Side-chain preferences of a minibinder against a DUF7700 domain-containing protein

A tryptophan on a β-strand is the most distinctive residue of the site considered here, on a DUF7700 domain-containing protein from the Terrabacteria group. Its partner is an 82-residue minibinder. All structures and binding outcomes below come from computational prediction, and none has been measured.

The target sequence is MVYAFIVGPVAITVRYWEEHAPNSQVEAGARVEVRRVTPVIGGHDRPGAAGWRIAPVSDGGIWRADLLELIAGDQHEPRHHYHPDFRDGDVGTRVFDPTLTADPVGWTMDHLAGLPALLVEAGAPELANEIDMAALRRALPAVRTAIVECTGPRDPATAPV

The starting binder sequence is MEINLDPDSIEDFIFELVEGVDLTAGNITITRVKGKDKDGRKYDVVILIQVISENEANVAVTLRNIETGEEKLLLYKLTREN

Modelled complex:
Amino acid sequence: MVYAFIVGPVAITVRYWEEHAPNSQVEAGARVEVRRVTPVIGGHDRPGAAGWRIAPVSDGGIWRADLLELIAGDQHEPRHHYHPDFRDGDVGTRVFDPTLTADPVGWTMDHLAGLPALLVEAGAPELANEIDMAALRRALPAVRTAIVECTGPRDPATAPV
Amino acid sequence: MEINLDPDSIEDFIFELVEGVDLTAGNITITRVKGKDKDGRKYDVVILIQVISENEANVAVTLRNIETGEEKLLLYKLTREN
């Protein structure tokens, strides 16, 4: 399942991800993204009960951390990497960093806690001043829980070990 | 329980859920249901409601096709005047 936490003009998304390589190898774990969110152009809000209105929101990728391990029998090899900036919707190349590999969850949470700096480095500086920092701080514990949930096996019948 | 997955039915179900949500800022609720689209395909559905204030919430709907495992994310903003 995918978790999404909207904090102003961006969402933090967390999902379980499997990447299938040649030779039947599988990399699996948590995919964490920062995505721009915008109103749907030509969309409309719709009234509902008790004065609520609902409107759809579109999204597009800015930044990604893949907290993946290569599954080979009962062995797990680190394949943690990140994509520091998307270019015209292109995720770009993988960046491998020993500090990310040493503490994948901690590294990711540190970068998410510094979301304005992350956005500047990712080429979206116009969003950095629009971040609702109070909403971000409130969401981060749930983001960490989602990341930890997505780094384990999803189903014993489909687990690689 | 099974919900229809046409856009209006999803939004109507979200309206039903939000009436039962504690609107304290920072509260997160997760609802898990089954869903079925117009072609009869079946889904696991997770609805996450993130309360921003008593007048604003964000919603994430995850649809997972139970046969293929393919996932779709739908995002919404809820607002209320008061």
């Amino acid at each position: 399942m995918v978790y999404a936490f909207i904090v102003g003009p961006v969402a933090i998304t967390v999902r379980y991800w499997e990447e299938h390589a040649p030779n039947s190898q599988v990399e699996a774990g948590a995919r964490v993204e920062v995505r721009r969110v915008t109103p749907v152009i030509g969309g409309h809000d719709r009234p509902g009960a008790a004065g609520w209105r609902i409107a759809p929101v579109s999204d597009g990728g800015i930044w990604r951390a893949d907290l993946l391990e290569l599954i080979a029998g009962d062995q797990h090899e680190p394949r943690h990497h990140y994509h520091p900036d998307f270019r015209d919707g292109d995720v770009g190349t993988r960046v491998f960093d020993p500090t990310l590999t040493a503490d994948p969850v901690g590294w990711t949470m540190d970068h998410l806690a510094g979301l304005p700096a992350l956005l500047v480095e990712a080429g979206a500086p116009e969003l950095a001043n629009e971040i609702d920092m109070a909403a971000l701080r409130r969401a981060l514990p749930a983001v960490r829980t989602a990341i930890v949930e997505c780094t384990g096996p999803r189903d014993p019948a489909t687990a690689p070990v | 329980m099974e919900i229809n997955l046409d856009p209006d039915s999803i939004e109507d179900f979200i309206f039903e859920l939000v009436e039962g949500v504690d609107l304290t800022a920072g509260n997160i609720t997760i609802t898990r249901v089954k869903g079925k689209d117009k072609d009869g395909r079946k889904y696991d559905v997770v609805i996450l409601i993130q309360v921003i204030s008593e007048n604003e919430a964000n919603v994430a709907v995850t649809l997972r096709n139970i046969e293929t495992g393919e996932e779709k994310l739908l995002l919404y903003k809820l607002t209320r005047e008061n």

In the starting model, the binder's first helix lies against target Arg46, Trp52 and Ile54. Its fifth strand pairs with the target backbone from Arg53 to Val57, and neighbouring strands cover target Met1 to Ile6. Each variant is compared with its parent, the best design up to that point.

With Thr62Asn in place, the binder is predicted to bind the target better. Threonine, on the fourth strand, touches target Met1 and Val2 and hydrogen-bonds to the Val2 backbone, whereas asparagine only rests against Val2. These reduced contacts do not explain the gain. The variant becomes the parent.

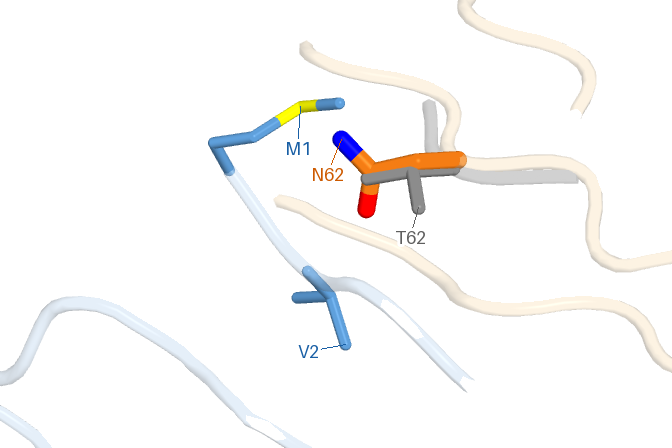
Thr62Asn beside target Met1 and Val2, with the old side chain in gray, the new one in orange and target residues in blue. The close-ups each come from a single predicted structure, whose polar contacts are dashed; the discussion ignores those that don't recur across predictions.

With Ala25Pro, the binder appears in the model to bind about as tightly. This loop position goes from grazing target Arg138 to packing against it, seemingly to no advantage, and alanine stays.

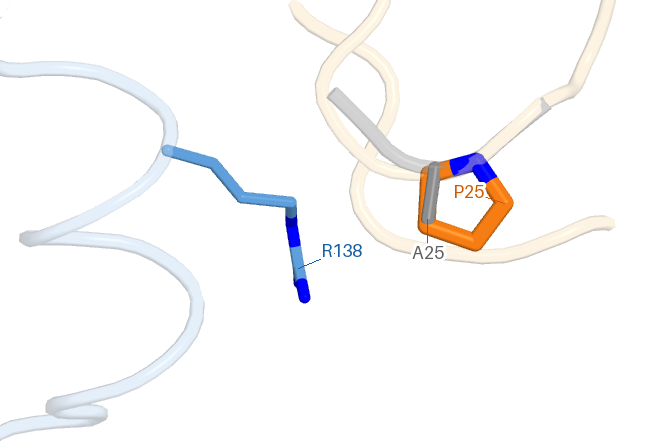
Ala25Pro beside target Arg138.

The variant combining Leu23Ala, Asn62Gln and Lys77Leu is predicted to bind far more weakly. The shortened loop residue 23 loses target Trp52, Gln62 gains a hydrogen bond to the target's Val2 backbone, and Leu77 on the fifth strand adds contact with target Ile6. This variant alone cannot apportion the loss, and it is discarded.

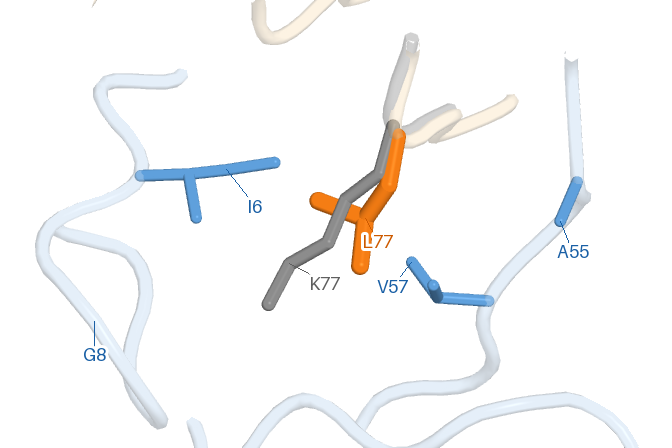
Lys77Leu among target Ile6, Gly8, Ala55 and Val57.

Taken on its own, Glu71Tyr is predicted to disfavor binding. The fifth-strand tyrosine retains the hydrogen bond to the backbone of target Met1 and adds packing there, but binder Gln50 and Ala60 lose their packing on target Phe5 and Ala4. The ring may unsettle the neighbouring sheet, and glutamate is retained.

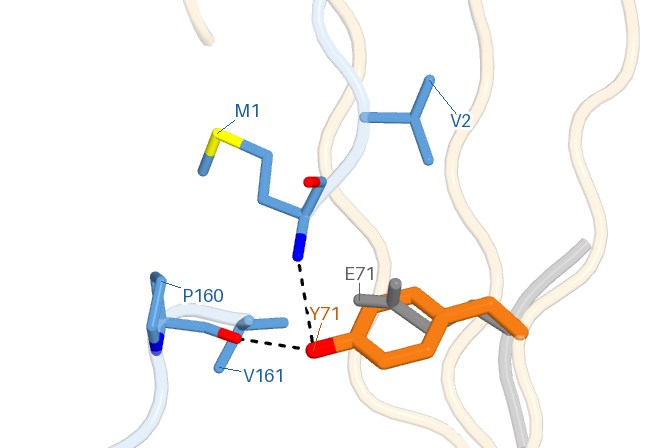
Glu71Tyr with target Met1, Val2, Pro160 and Val161.

In predicted binding, Lys77Ser leaves the binder inferior to the parent. The backbone hydrogen bond with target Ala55 survives, but serine is too short to lie against target Val57 as the lysine's methylenes do. Strand pairing alone seems insufficient here.

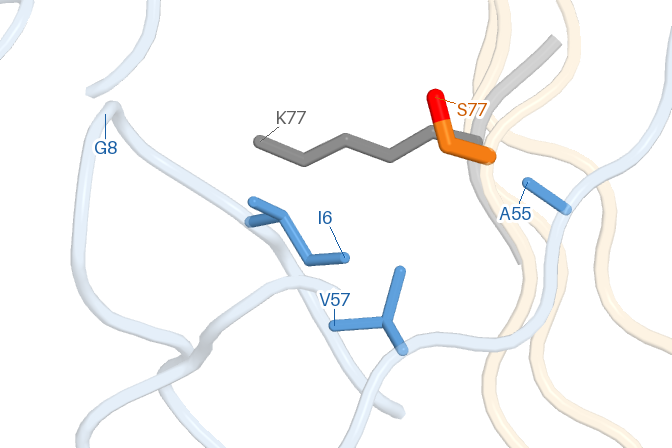
Lys77Ser among target Ile6, Gly8, Ala55 and Val57.

With only Lys77Leu in place, the binder is expected to bind worse. Leucine keeps the target Ala55 and Val57 contacts and adds Ile6, while binder Glu71 trades its hydrogen bond to target Met1 for a salt bridge with target Arg15. Extra hydrophobic contact is apparently not enough, and lysine stays. The loss is smaller than in the earlier triple mutant, suggesting that the other mutations contributed there.

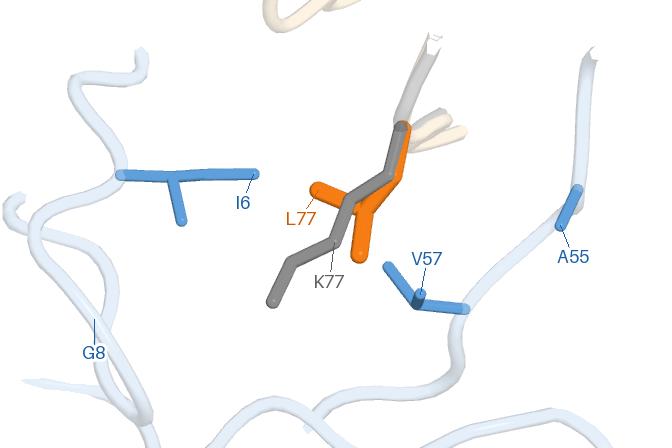
Lys77Leu with target Ile6, Gly8, Ala55 and Val57.

With Asp8Glu, Ile14Thr and Glu71Asp, the modelled binder appears to bind less tightly. In the helix, Glu8 only brushes target Arg46, Thr14 loses target Ile54, and binder Asp12 gives up its Arg46 salt bridge. Asp71 touches target Val2 instead of bonding to Met1. A loosened helix is a plausible cause, though no single mutation can be blamed, and none is kept.

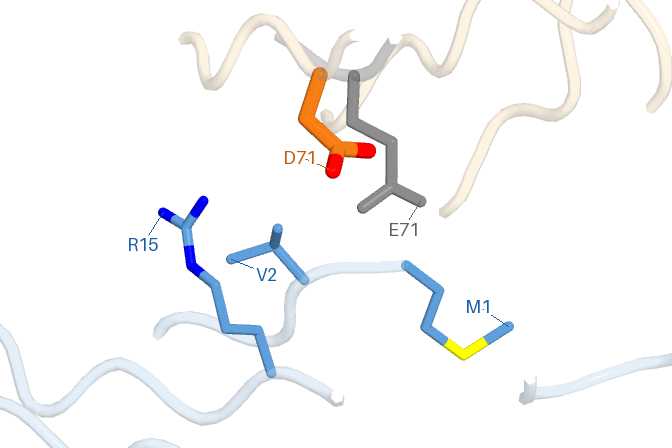
Glu71Asp near target Met1, Val2 and Arg15.

All told, the Leu23Ala, Arg32Phe and Lys77Gln variant is predicted to bind much as the parent does, and does not replace it. Ala23 again loses target Trp52, and Phe32 on the second strand gives up arginine's marginal contacts. Gln77 preserves the contacts with target Ala55 and Val57. Barring compensation, Leu23 seems dispensable, and position 77 appears suited to a long chain with a polar tip.

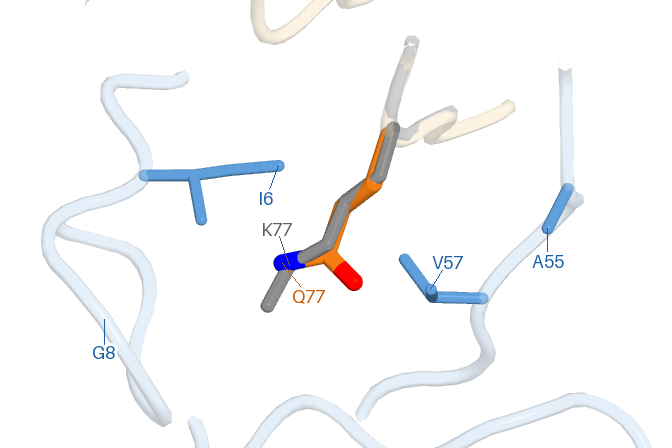
Lys77Gln among target Ile6, Gly8, Ala55 and Val57.

By itself, Thr79Lys is predicted to favor binding. Both residues pair through the backbone with target Arg53. The differences lie elsewhere: binder Glu19 and Leu73 now touch target Ala49 and Ala4, and binder Lys77 hydrogen-bonds to the backbone of target Gly8. The benefit may therefore be indirect, through a better-seated fifth strand. This variant becomes the parent.

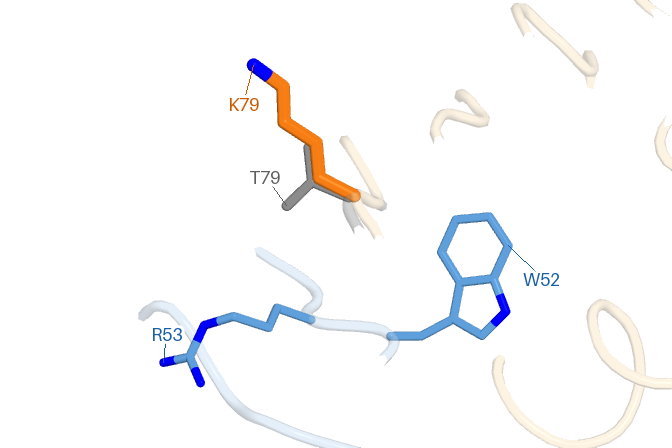
Thr79Lys beside target Trp52 and Arg53.

In terms of computed binding, Arg80Tyr makes the binder inferior to its parent. Tyrosine, in the terminal loop, covers target Gly51 and Trp52 as arginine does. Binder Glu81 gains a salt bridge to target Arg53, while binder Glu19 loses target Ala49. The contacts give no clear reason for the decline, and arginine stays.

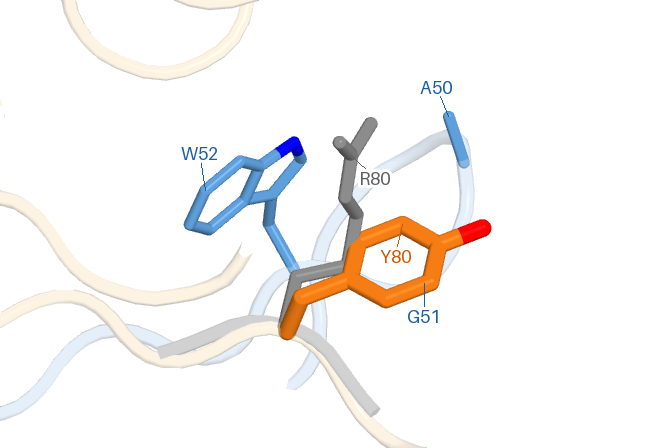
Arg80Tyr near target Ala50, Gly51 and Trp52.

With Asn58Gly, Glu71Asn and Tyr76Leu in place, the binder is predicted to bind far worse. Glycine on the fourth strand removes a hydrogen bond to the backbone of target Ile6, and Asn71 loses the one to target Met1. Leu76 still covers target Ile54 and Pro56, and adds Ala55. The lost bonds are likely suspects, although their effects are not separated. The parent stands.

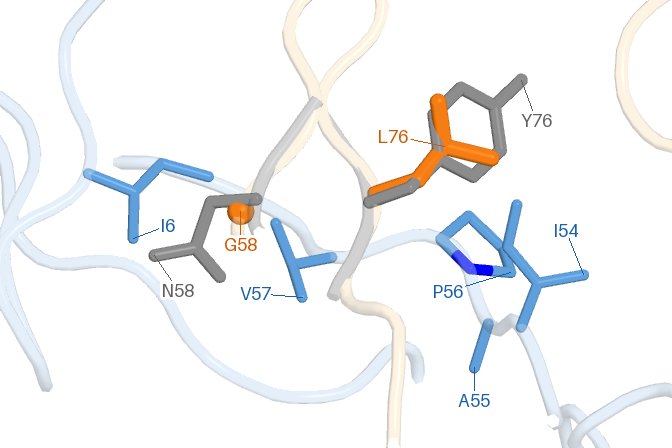
Tyr76Leu and Asn58Gly with target Ile6, Ile54, Ala55, Pro56 and Val57.

With Phe15Lys, the binder is expected to bind less tightly. The helix phenylalanine spreads across target Pro47, Gly48, Trp52, Arg53 and Ile54. Lysine keeps only Ile54 and brings a positive charge near target Arg46. Lost nonpolar packing and repulsion probably both contribute, and phenylalanine stays.

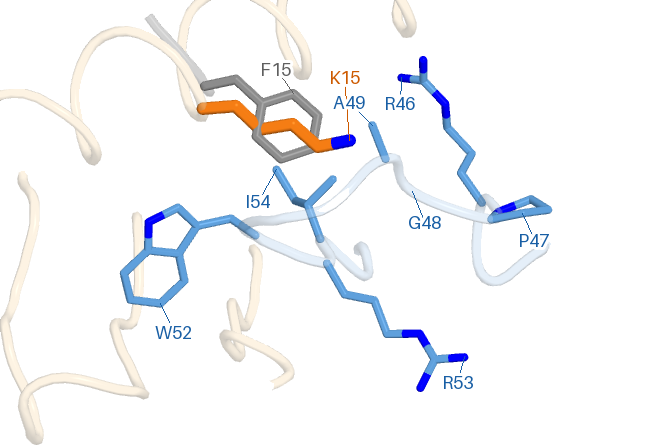
Phe15Lys beside the target stretch from Arg46 to Ala49 and target Trp52, Arg53 and Ile54.

The Arg80Thr variant is predicted to bind essentially no differently, and is not adopted. Threonine still touches target Trp52 and hydrogen-bonds to the backbone of target Gly51. Neither length nor charge seems necessary here, despite the poorer result with tyrosine.

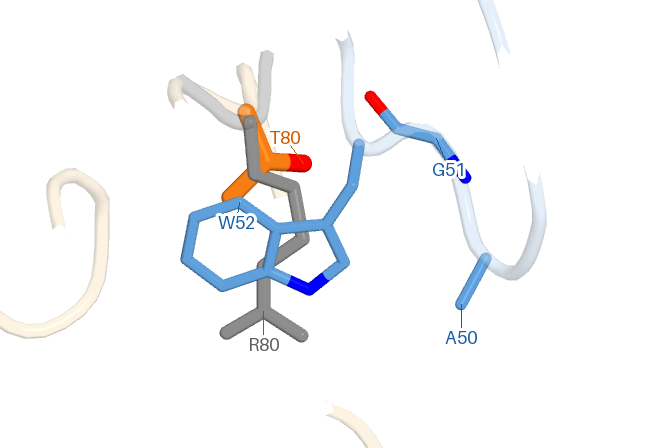
Arg80Thr near target Ala50, Gly51 and Trp52.

Taken alone, Asn58Met is predicted to disfavor binding strongly, and asparagine stays. Methionine packs against target Ile6 but cannot donate a hydrogen bond to its backbone. The glycine variant lacks this bond too, suggesting that a polar partner matters here even beside a hydrophobic target residue.

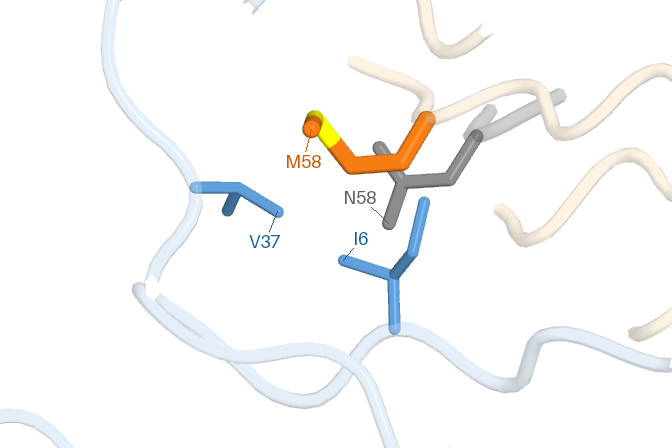
Asn58Met beside target Ile6 and Val37.

For predicted binding, Leu78Tyr leaves the binder far inferior to the parent. The fifth-strand tyrosine keeps target Trp52 and Ile54 and adds Arg53, but binder Val18 loses Trp52 and binder Glu11 loses target His44. The larger ring may crowd the helix away from its contacts. Leucine is retained.

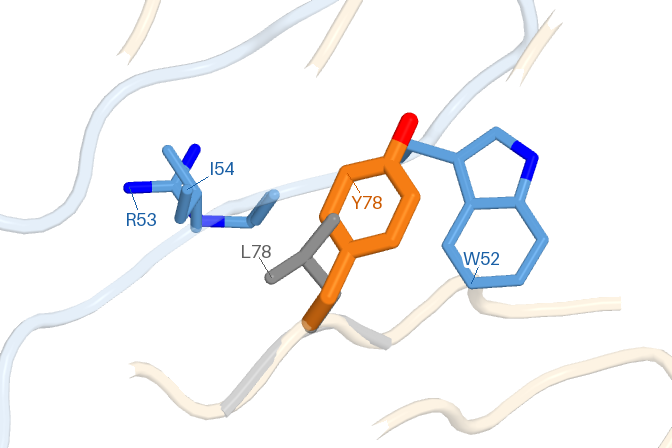
Leu78Tyr against target Trp52, Arg53 and Ile54.

With Asp8Glu, Val46Ser and Asn62Thr in place, the binder is predicted to bind better. Glu8 keeps a backbone hydrogen bond to target Arg46 but lacks the salt bridge. Ser46, on the third strand, touches target Met1 as valine does, and the restored Thr62 regains Met1 and the hydrogen bond to the target's Val2 backbone. Binder Ile30 and Leu48 also close on Met1. Closer packing there may explain the gain, but no mutation earns individual credit, especially as asparagine outperformed threonine earlier. All three are carried forward.

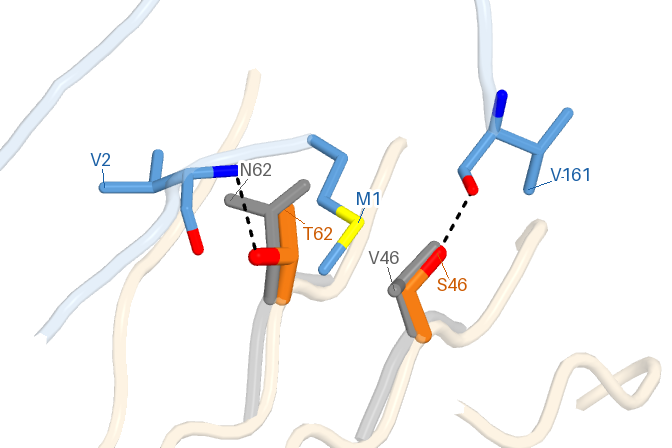
Asn62Thr and Val46Ser with target Met1, Val2 and Val161.

With Asp44Val, the modelled binder appears to bind about as tightly. Valine gives this third-strand position a new contact with target Val161, while binder Glu11 loses target His44. The changes may offset each other, and aspartate stays.

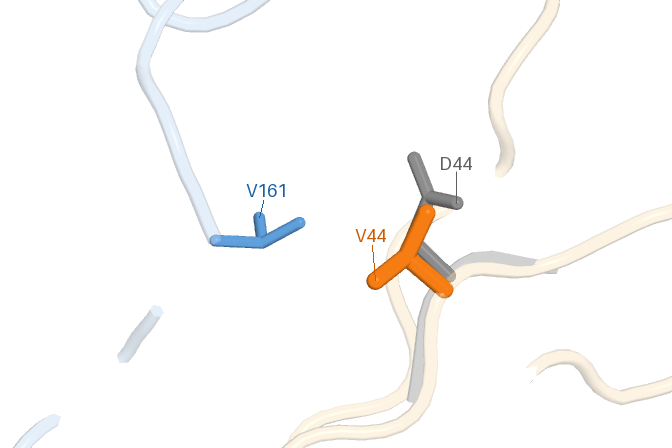
Asp44Val beside target Val161.

All told, the Phe15Leu variant is predicted to bind about as strongly as the parent, which is retained. Leucine loses target Pro47 and Arg53 but still covers Gly48, Trp52 and Ile54. Together with the lysine result, this suggests that the position needs nonpolar bulk, which need not be aromatic.

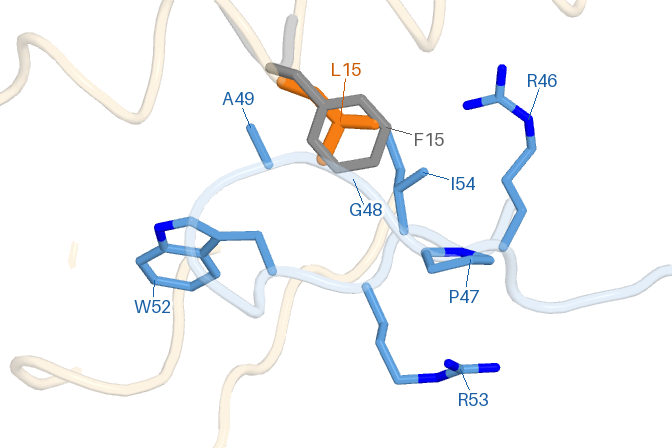
Phe15Leu beside the target stretch from Arg46 to Ala49 and target Trp52, Arg53 and Ile54.

The best design overall carries Asp8Glu, Val46Ser and Thr79Lys, with position 62 back at threonine. It is predicted to bind far better than the starting design, through a confidently modelled interface.

Its sequence is MEINLDPESIEDFIFELVEGVDLTAGNITITRVKGKDKDGRKYDVSILIQVISENEANVAVTLRNIETGEEKLLLYKLKREN

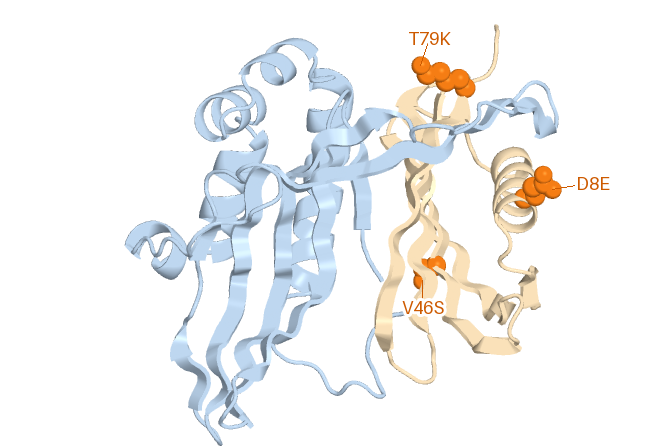
The final complex, with the target in pale blue, the binder in pale orange and side chains that differ from the start as orange spheres.

The predictions favor a binder that covers target Trp52 and Ile54 with well-fitted nonpolar side chains: phenylalanine or leucine at position 15 and leucine at 78, flanked by Ile14 and Val18. They favor asparagine at binder position 58 and glutamate at 71, which hydrogen-bond to the backbone of target Ile6 and Met1. The best model also sets binder Glu11 and Asp12 against target Arg46, gathers side chains around target Met1, and pairs binder residues 75, 77 and 79 with the target strand. There, position 77 prefers a long, polar-tipped side chain across target Val57, and lysine is favored over threonine at 79.

The predictions argue against lysine at binder position 15 near target Arg46, losing the hydrogen bond at 58, serine or leucine at 77, and tyrosine at 71, 78 or 80. Added contacts at the margins, with target Arg138 or Val161, bring no predicted gain.